The target is an antibiotic biosynthesis monooxygenase from Burkholderiaceae.

Target sequence: MHAVIVTFEVLPEKVDLFRDAILANAAISLETEPGCVTFDVLKSPTAPQFMLYEIYRNADAFQLHLGMSHFHDFDRISTDWVVSKKVEEFGRINNVT

Starting antibody Fv, numbered sequentially along each chain: VH: QVQLQQSGAELVKPGASVKLSCKASGYTFPIFFMHWVKQRPGQGLEWIGEILTYDGDTNYNQIFEGKATLTVDKSSTTAYLQLSSLTSEDSAVYYCAREELLSIEDIYWGQGTSVTVSS VL: DIVMTQSPSSLTVTAGEKVTMTCKSSQSLSSSNGNYNYLTWYQQIPGQPPKLLIYWASNRASGVPDRFTGSGSGTDFTLTISSVQAEDLAVYYCQNIKPSSYTFGVGTKLELK

This is the structural model for those sequences.
């Protein structure tokens, strides 16, 4: 399994809008991408920060995700809402069969 | 299916203002952009601006700042384009276009509203 | 604002010919990671609203025939029709869709002899 951790800092006034947009993106990813196994959206209780916990079948499935129109569109429209974005990729060491 | 119904043709005098409407109906995501596009007879498409229906946030093409004002009534799912200080240069067909959030390929166009400015 | 320059302004061709038209932007339309381009192509038949043909510079919209191909990146983009049909008589517009800037080119008119 291929894990992806994404951390966002968003403009405080855009938090509610970002939340609804990223939840829609997560739902579309899970519904339309067979290789997207997990897409959890986490929000800091105190800061304008979000964390995505994404699991893909393999690294190729993540590359397919990066080519999807819903990902391109989310990335495009959120550009003005986001202060910073950090993406980290991991191999899942405790592989589940 | 999303459908856009634009208000009827307008015949107006120079110096007046006009407010055009674009009503959305059908199954939709709650967040979308409504764009407005001008087309003069025999001329190309000009992007006027966009409004995000969620919070009413707007972006304008610089050449329409001071001319165009975009608003939305979320309760009626209706977007509005107001044009001020009309001149003959404002005689055109005005389209609304709905861009679905996260689905740029699902763009829906209204039928257009003709505005004629004549003395 | 981003200026979109289309050429040629018009084309007159014989049915079945291959046509190519270009669109240039005053700024790069590449995403920050280079994976996609902020460009759409529209077809407009006289008396009708515009119809989406291509999004992300190269993706055909639903129902668009495979004779339409979008290509290019950065500032230089091309729309190709591999074999022009009578129903392809229209004006073709490129549009920048970079955030907060959705400017159109002036269009390329396609006519048949």

All structures and binding effects here are computed predictions, and none was measured.

## Design 1

Would dropping heavy-chain D57F/E99I/L102N from the panel mean missing a better binder? In the parent, the starting antibody, Asp57 and Glu99 form salt bridges with target Lys14 and Arg76. Leu102 lies against target Ala24, Asn25, Ile28 and Phe74.

No, predicted binding declines sharply, and no reliable complex emerges. Losing two charge pairs and a hydrophobic contact together is a plausible cause.

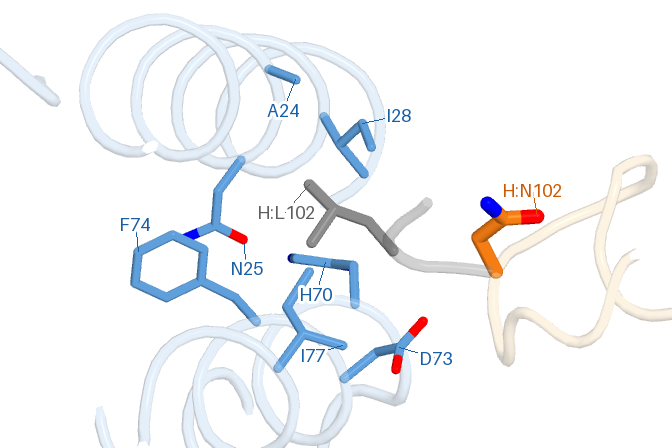
Heavy-chain L102N near target Ala24, Ile28 and Phe74, with the old side chain gray, the new one orange and target residues blue. Only one of the repeated predictions is pictured each time, with dashes for its possible hydrogen bonds; some don't hold up in repeat predictions, and the text doesn't count them.

## Design 2

Is heavy-chain L52I/Y54H/E100D worth pursuing? Leu52 and Tyr54 touch target Leu17, Tyr54 hydrogen-bonds to target Asp20, and Glu100 grazes target Asp73.

Not for binding, which is predicted to be about the same, so the parent stays. Ile52 and His54 both still cover target Leu17, while the bond to Asp20 disappears, suggesting that it is dispensable.

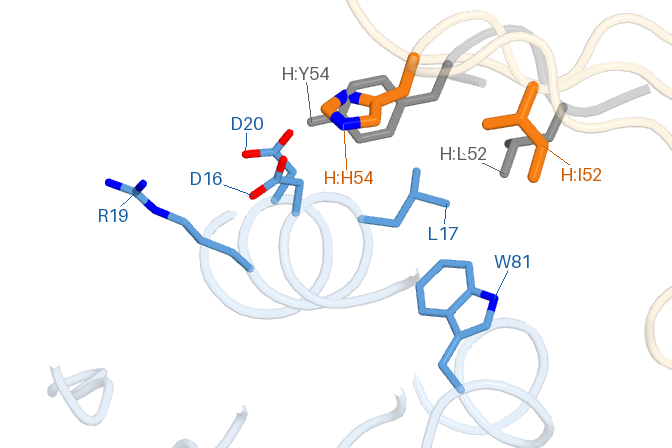
Heavy-chain L52I/Y54H near target Asp16, Leu17 and Asp20.

## Design 3

Can light-chain Y55S/W56L/P99W be regarded as beneficial? Tyr55 brushes target Ser69, and Pro99 touches target Arg76. Trp56 hydrogen-bonds to target Ser69 and spans His72, Asp73 and Arg76.

No, it is predicted to be highly detrimental, leaving the binding mode uncertain. Leucine may not replace tryptophan's broad face, and Trp99 may crowd the target's arginine.

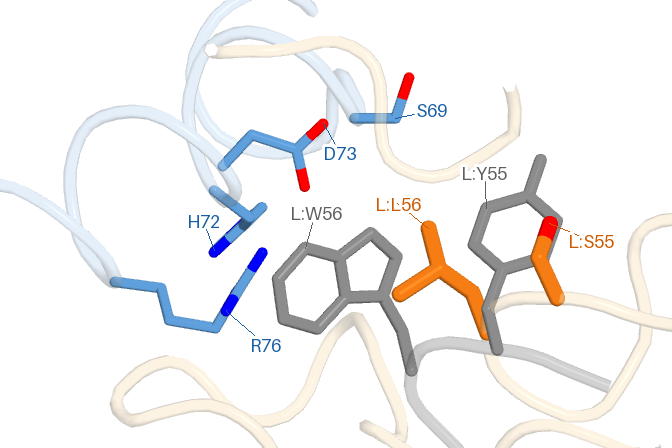
Light-chain Y55S/W56L near target Ser69, His72, Asp73 and Arg76.

## Design 4

Is heavy-chain E100H with light-chain I97Y/Y102K tolerated without loss of affinity? Glu100 skims target Asp73, while Tyr102 and the Ile97 backbone hydrogen-bond to target Arg76.

No, much of the predicted affinity is lost. The new contacts cannot be assigned, but Lys102 might repel the arginine that tyrosine helps hold.

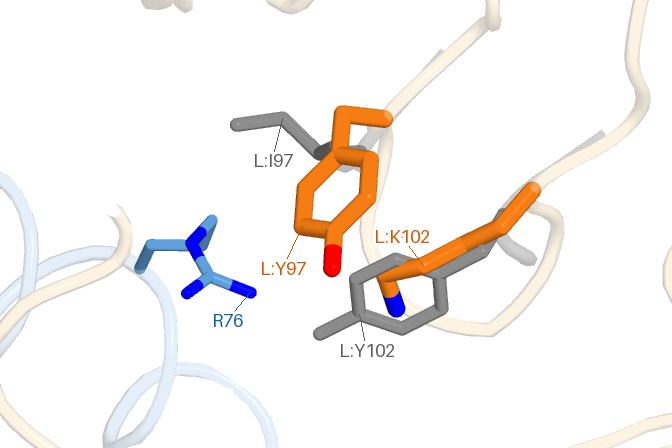
Light-chain I97Y/Y102K near target Arg76.

## Design 5

Does heavy-chain I104M with light-chain Y36R/Y102K weaken the interaction? The Ile104 backbone hydrogen-bonds to target Asp73, Tyr36 to target His72 and Asp75, and Tyr102 to target Arg76.

Yes, the modelled interaction weakens greatly and has no dependable geometry. Two positive charges replace aromatic rings near target Arg76, probably a poor match.

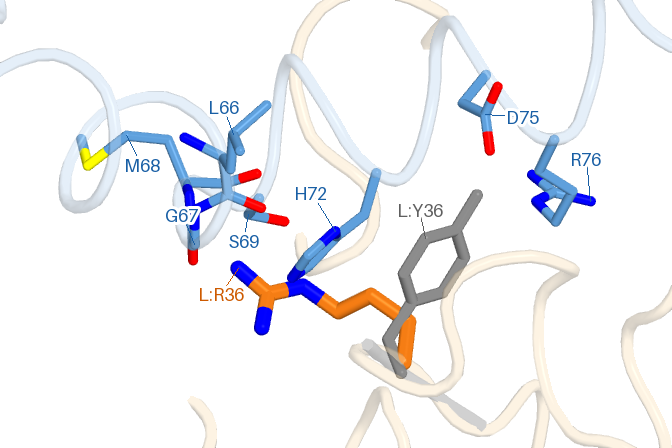
Light-chain Y36R near target His72, Asp75 and Arg76.

## Design 6

Would leaving out heavy-chain Y54N/E105A with light-chain Y38F cost us a better binder? Tyr54 contacts target Leu17 and Asp20, Glu105 hydrogen-bonds to target Ser69, and Tyr38 rests against target Arg76.

No, expected binding falls steeply, without a trustworthy complex. Reduced cover of target Leu17 and lost polar contacts may both contribute.

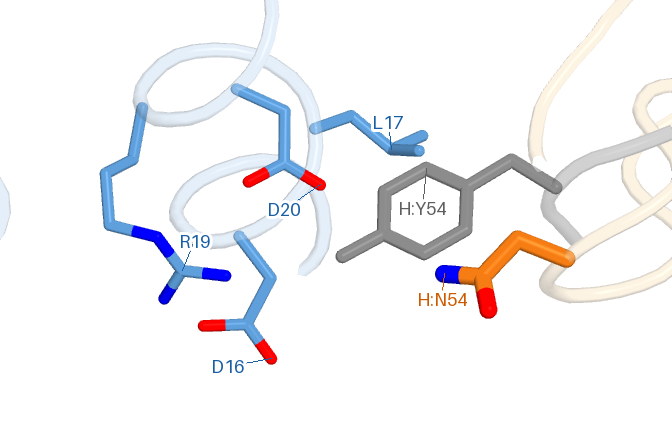
Heavy-chain Y54N near target Leu17 and Asp20.

## Design 7

Is heavy-chain S103G with light-chain I97A/Y102E worth pursuing? The Ser103 backbone hydrogen-bonds to target Asp73, and Ile97 and Tyr102 hold target Arg76.

No, it is predicted to bind far worse, with its placement unresolved. Glutamate could attract the arginine, but perhaps cannot make up for lost packing and a more flexible heavy-chain loop.

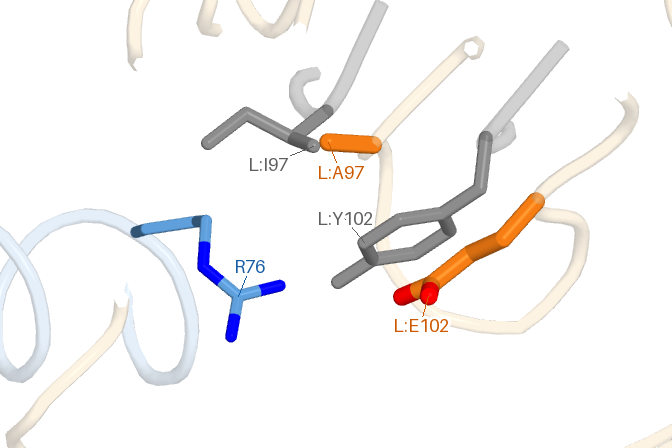
Light-chain I97A/Y102E near target Arg76.

## Design 8

Can heavy-chain T53S/L101F/I107T be regarded as beneficial? Leu101 sits against target Ala21 and Ile77, while Thr53 and Ile107 make no lasting contact.

Yes, predicted binding improves, and this design becomes the parent. Phe101 keeps both contacts and adds target Ala24, while Ser53 and Thr107 stay out of contact. The larger ring probably fills this hydrophobic patch between helices more fully, although the mutations are not tested separately.

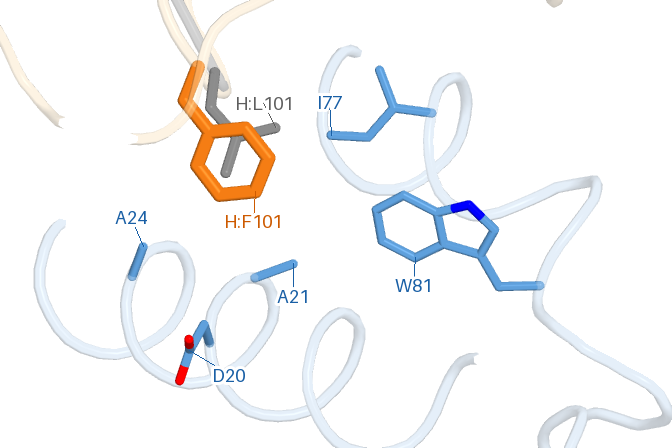
Heavy-chain L101F near target Ala21, Ala24 and Ile77.

## Design 9

Is heavy-chain F29S/F32Y/L52F tolerated without loss of affinity? Of the three old residues, only Leu52 steadily touches the target, at Leu17.

Yes, and computed affinity even improves, making this the parent. Phe52 stays on target Leu17, and heavy-chain Phe101 and Leu102 gain target Trp81 and Ala21, respectively. Heavy-chain Tyr54 loses its hydrogen bonds and Asp57 its salt bridge, so better hydrophobic packing may outweigh those polar contacts.

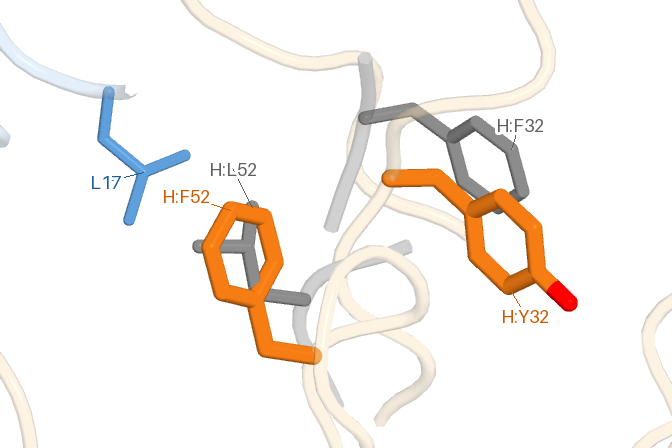
Heavy-chain F32Y/L52F with target Leu17.

## Design 10

Does heavy-chain D106N with light-chain S30L/S100K weaken the interaction? Asp106 and Ser30 have no persistent target contact, and Ser100 only grazes target Asp80 in this parent.

No, the predicted interaction tightens, and all three mutations carry forward. Lys100 forms a salt bridge with target Asp80, and light-chain Asn33 gains a hydrogen bond to target Asp75. Lysine's reach and charge offer a likely explanation, though the other mutations could help indirectly.

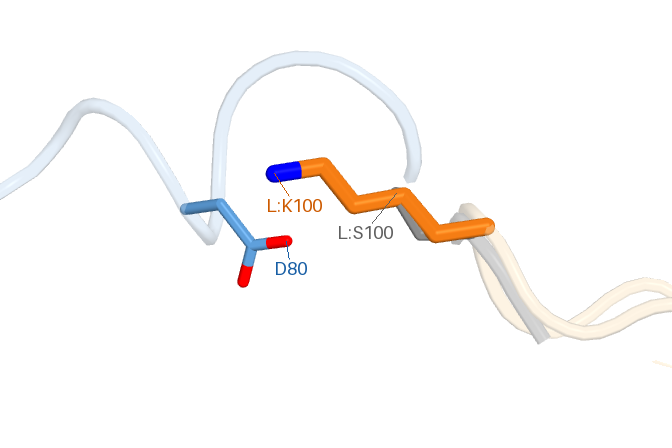
Light-chain S100K near target Asp80.

## Design 11

Would skipping heavy-chain I104Y with light-chain Y38M/P99T mean missing a better binder? The Ile104 backbone hydrogen-bonds to target Asp73, and Tyr38 and Pro99 lean on target Arg76.

No, modelled binding declines sharply. Tyr104 and Met38 retain those contacts, but Thr99 does not, and heavy-chain Phe101 and Leu102 lose target Trp81 and Ile77, respectively. Looser packing in both areas may be responsible.

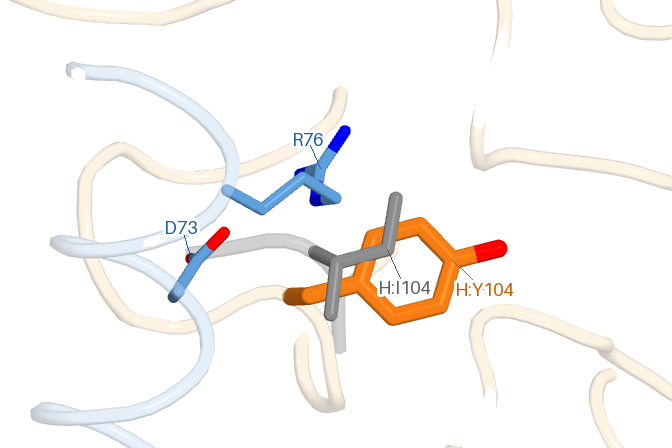
Heavy-chain I104Y near target Asp73 and Arg76.

## Design 12

Is heavy-chain Y54W/L102R/E105D worth pursuing? Tyr54 touches target Leu17, Leu102 nestles against target Ala21, Asp73 and Ile77, and Glu105 brushes target Ser69.

No, it is expected to bind far worse, and no convincing arrangement appears. Arginine's charge may be hard to bury in this largely hydrophobic spot, even beside target Asp73.

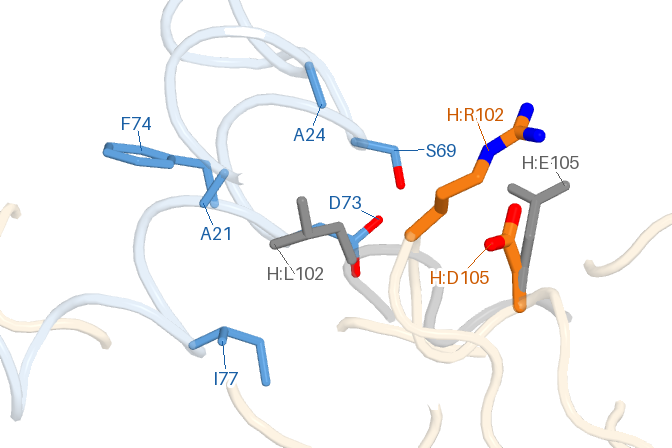
Heavy-chain L102R/E105D near target Ala21, Ser69, Asp73 and Ile77.

## Design 13

Can heavy-chain Y54R/L102Y with light-chain S31A be considered beneficial? Tyr54 covers target Leu17, Leu102 meets target Ala21, Asp73 and Ile77, and Ser31 has no stable contact.

No, it is predicted to be detrimental. Arg54 gains a salt bridge to target Asp20, but those to Lys14 and Asp80 vanish. Tyr102 rests only on target Ala24, suggesting that its ring fits poorly in leucine's place.

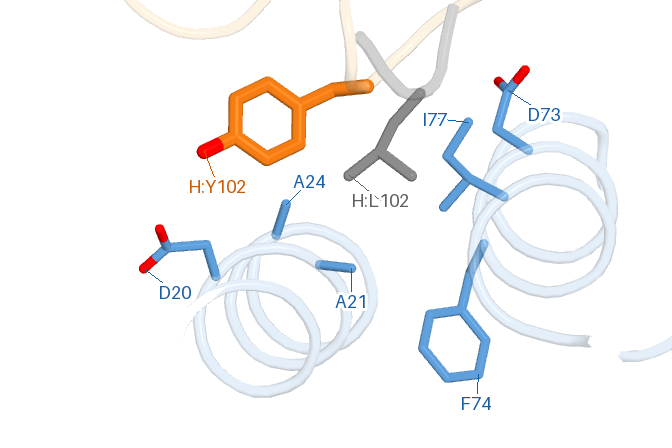
Heavy-chain L102Y near target Ala21, Ala24 and Ile77.

## Design 14

Is heavy-chain I31R/E99Q with light-chain K100L tolerated without loss of affinity? Ile31 skims target Asp20, while Glu99 and Lys100 pair with target Arg76 and Asp80.

No, computed affinity drops greatly, and the complex is poorly defined. Neither glutamine nor leucine can form a salt bridge, which likely contributes.

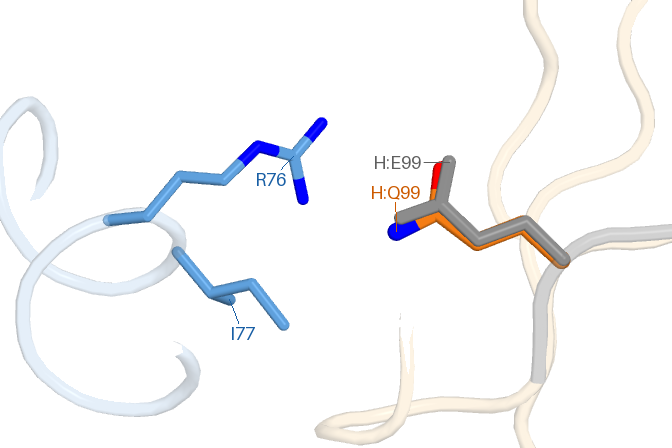
Heavy-chain E99Q near target Arg76 and Ile77.

## Design 15

Does heavy-chain L102M/I104L with light-chain Y36L weaken the interaction? Leu102 touches target Ala21, Asp73 and Ile77, and the Ile104 backbone bonds to target Asp73. Tyr36 lies across target His72, Asp75 and Arg76, hydrogen-bonding to the last two.

Yes, the predicted interaction is far weaker. Met102 touches more target residues and Leu104 keeps the backbone bond, but Leu36 retains only target His72. Light-chain Asn33 also loses target Asp75, so the cost probably lies in this light-chain network.

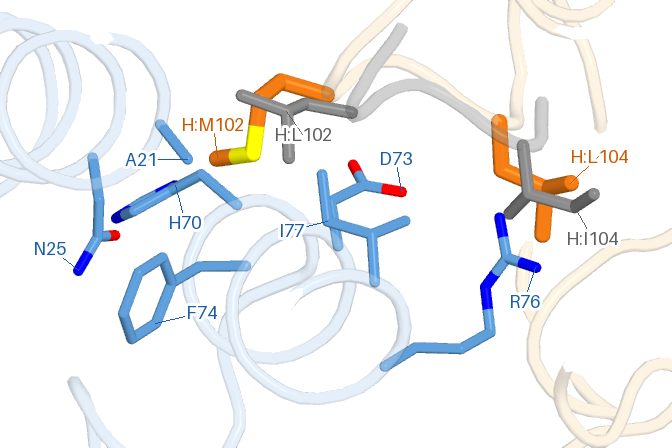
Heavy-chain L102M/I104L near target Ala21, Asp73, Phe74 and Ile77.

## Design 16

Would omitting heavy-chain F52Y with light-chain Y36R/Y102G cost us a better binder? Phe52 covers target Leu17, Tyr36 spans target His72, Asp75 and Arg76, and Tyr102 hydrogen-bonds to that arginine.

No, expected binding is far poorer, with no clear binding mode. Removing both tyrosines likely strips support from around target Arg76.

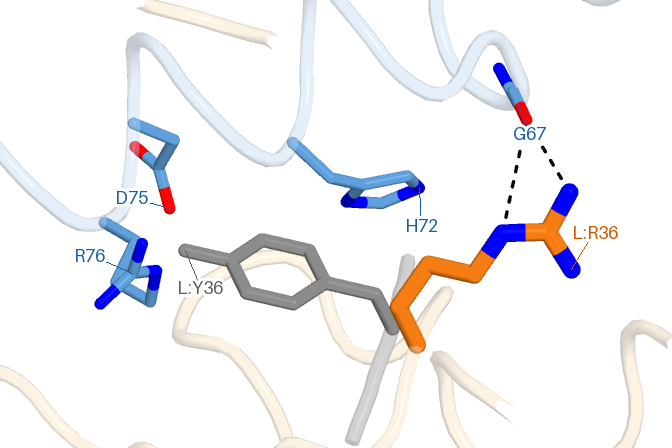
Light-chain Y36R near target His72, Asp75 and Arg76.

## Design 17

Is heavy-chain Y54D with light-chain S31N/P99T worth pursuing? Tyr54 touches target Leu17, Pro99 touches target Arg76, and Ser31 makes no lasting contact.

No, it is predicted to bind far worse. Asp54 still touches target Leu17 but brings a like charge near Asp20, Asn31 merely brushes target His72, and Thr99 loses the arginine. Repulsion and lost packing may both matter.

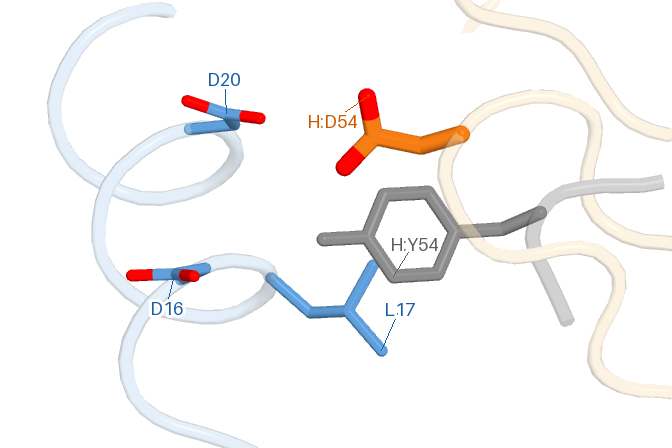
Heavy-chain Y54D near target Asp16, Leu17 and Asp20.

## What the predictions favor

Design 10 is the best overall and is predicted to bind far better than the start, with a confidently modelled interface. It carries heavy-chain F29S/F32Y/L52F/T53S/L101F/D106N/I107T and light-chain S30L/S100K.

Final sequence: VH: QVQLQQSGAELVKPGASVKLSCKASGYTSPIYFMHWVKQRPGQGLEWIGEIFSYDGDTNYNQIFEGKATLTVDKSSTTAYLQLSSLTSEDSAVYYCAREEFLSIENTYWGQGTSVTVSS VL: DIVMTQSPSSLTVTAGEKVTMTCKSSQSLLSSNGNYNYLTWYQQIPGQPPKLLIYWASNRASGVPDRFTGSGSGTDFTLTISSVQAEDLAVYYCQNIKPKSYTFGVGTKLELK

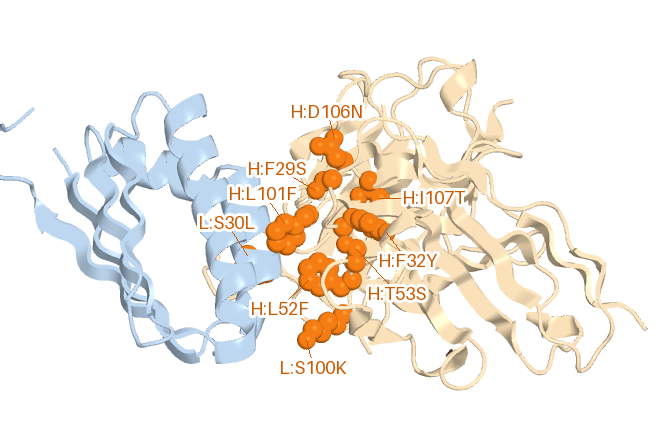
The final complex, with the target pale blue, the binder pale orange and side chains that differ from the start as orange spheres.

Because the mutations come in groups, preferences at single positions are inferences. On the heavy chain, the predictions favor aromatic cover of the target's hydrophobic patch: Phe33 on target Ile77, Phe52 and Tyr54 on target Leu17, and Phe101 on target Trp81. Beside them, aliphatic Leu102 suits target Ala21 and Ile77, while the Ile104 backbone bonds to target Asp73.

They also favor enclosing target Arg76 with acidic heavy-chain Glu99, the light-chain rings of Tyr36, Tyr38, Trp56, Pro99 and Tyr102, and the light-chain Ile97 backbone. Opposite charges complete the site, pairing heavy-chain Asp55 with target Lys14 and light-chain Lys100 with target Asp80.

The predictions argue against stripping the rings around target Arg76, neutralizing heavy-chain Glu99, putting polar or charged side chains at heavy-chain position 102, or placing an acid beside target Asp20.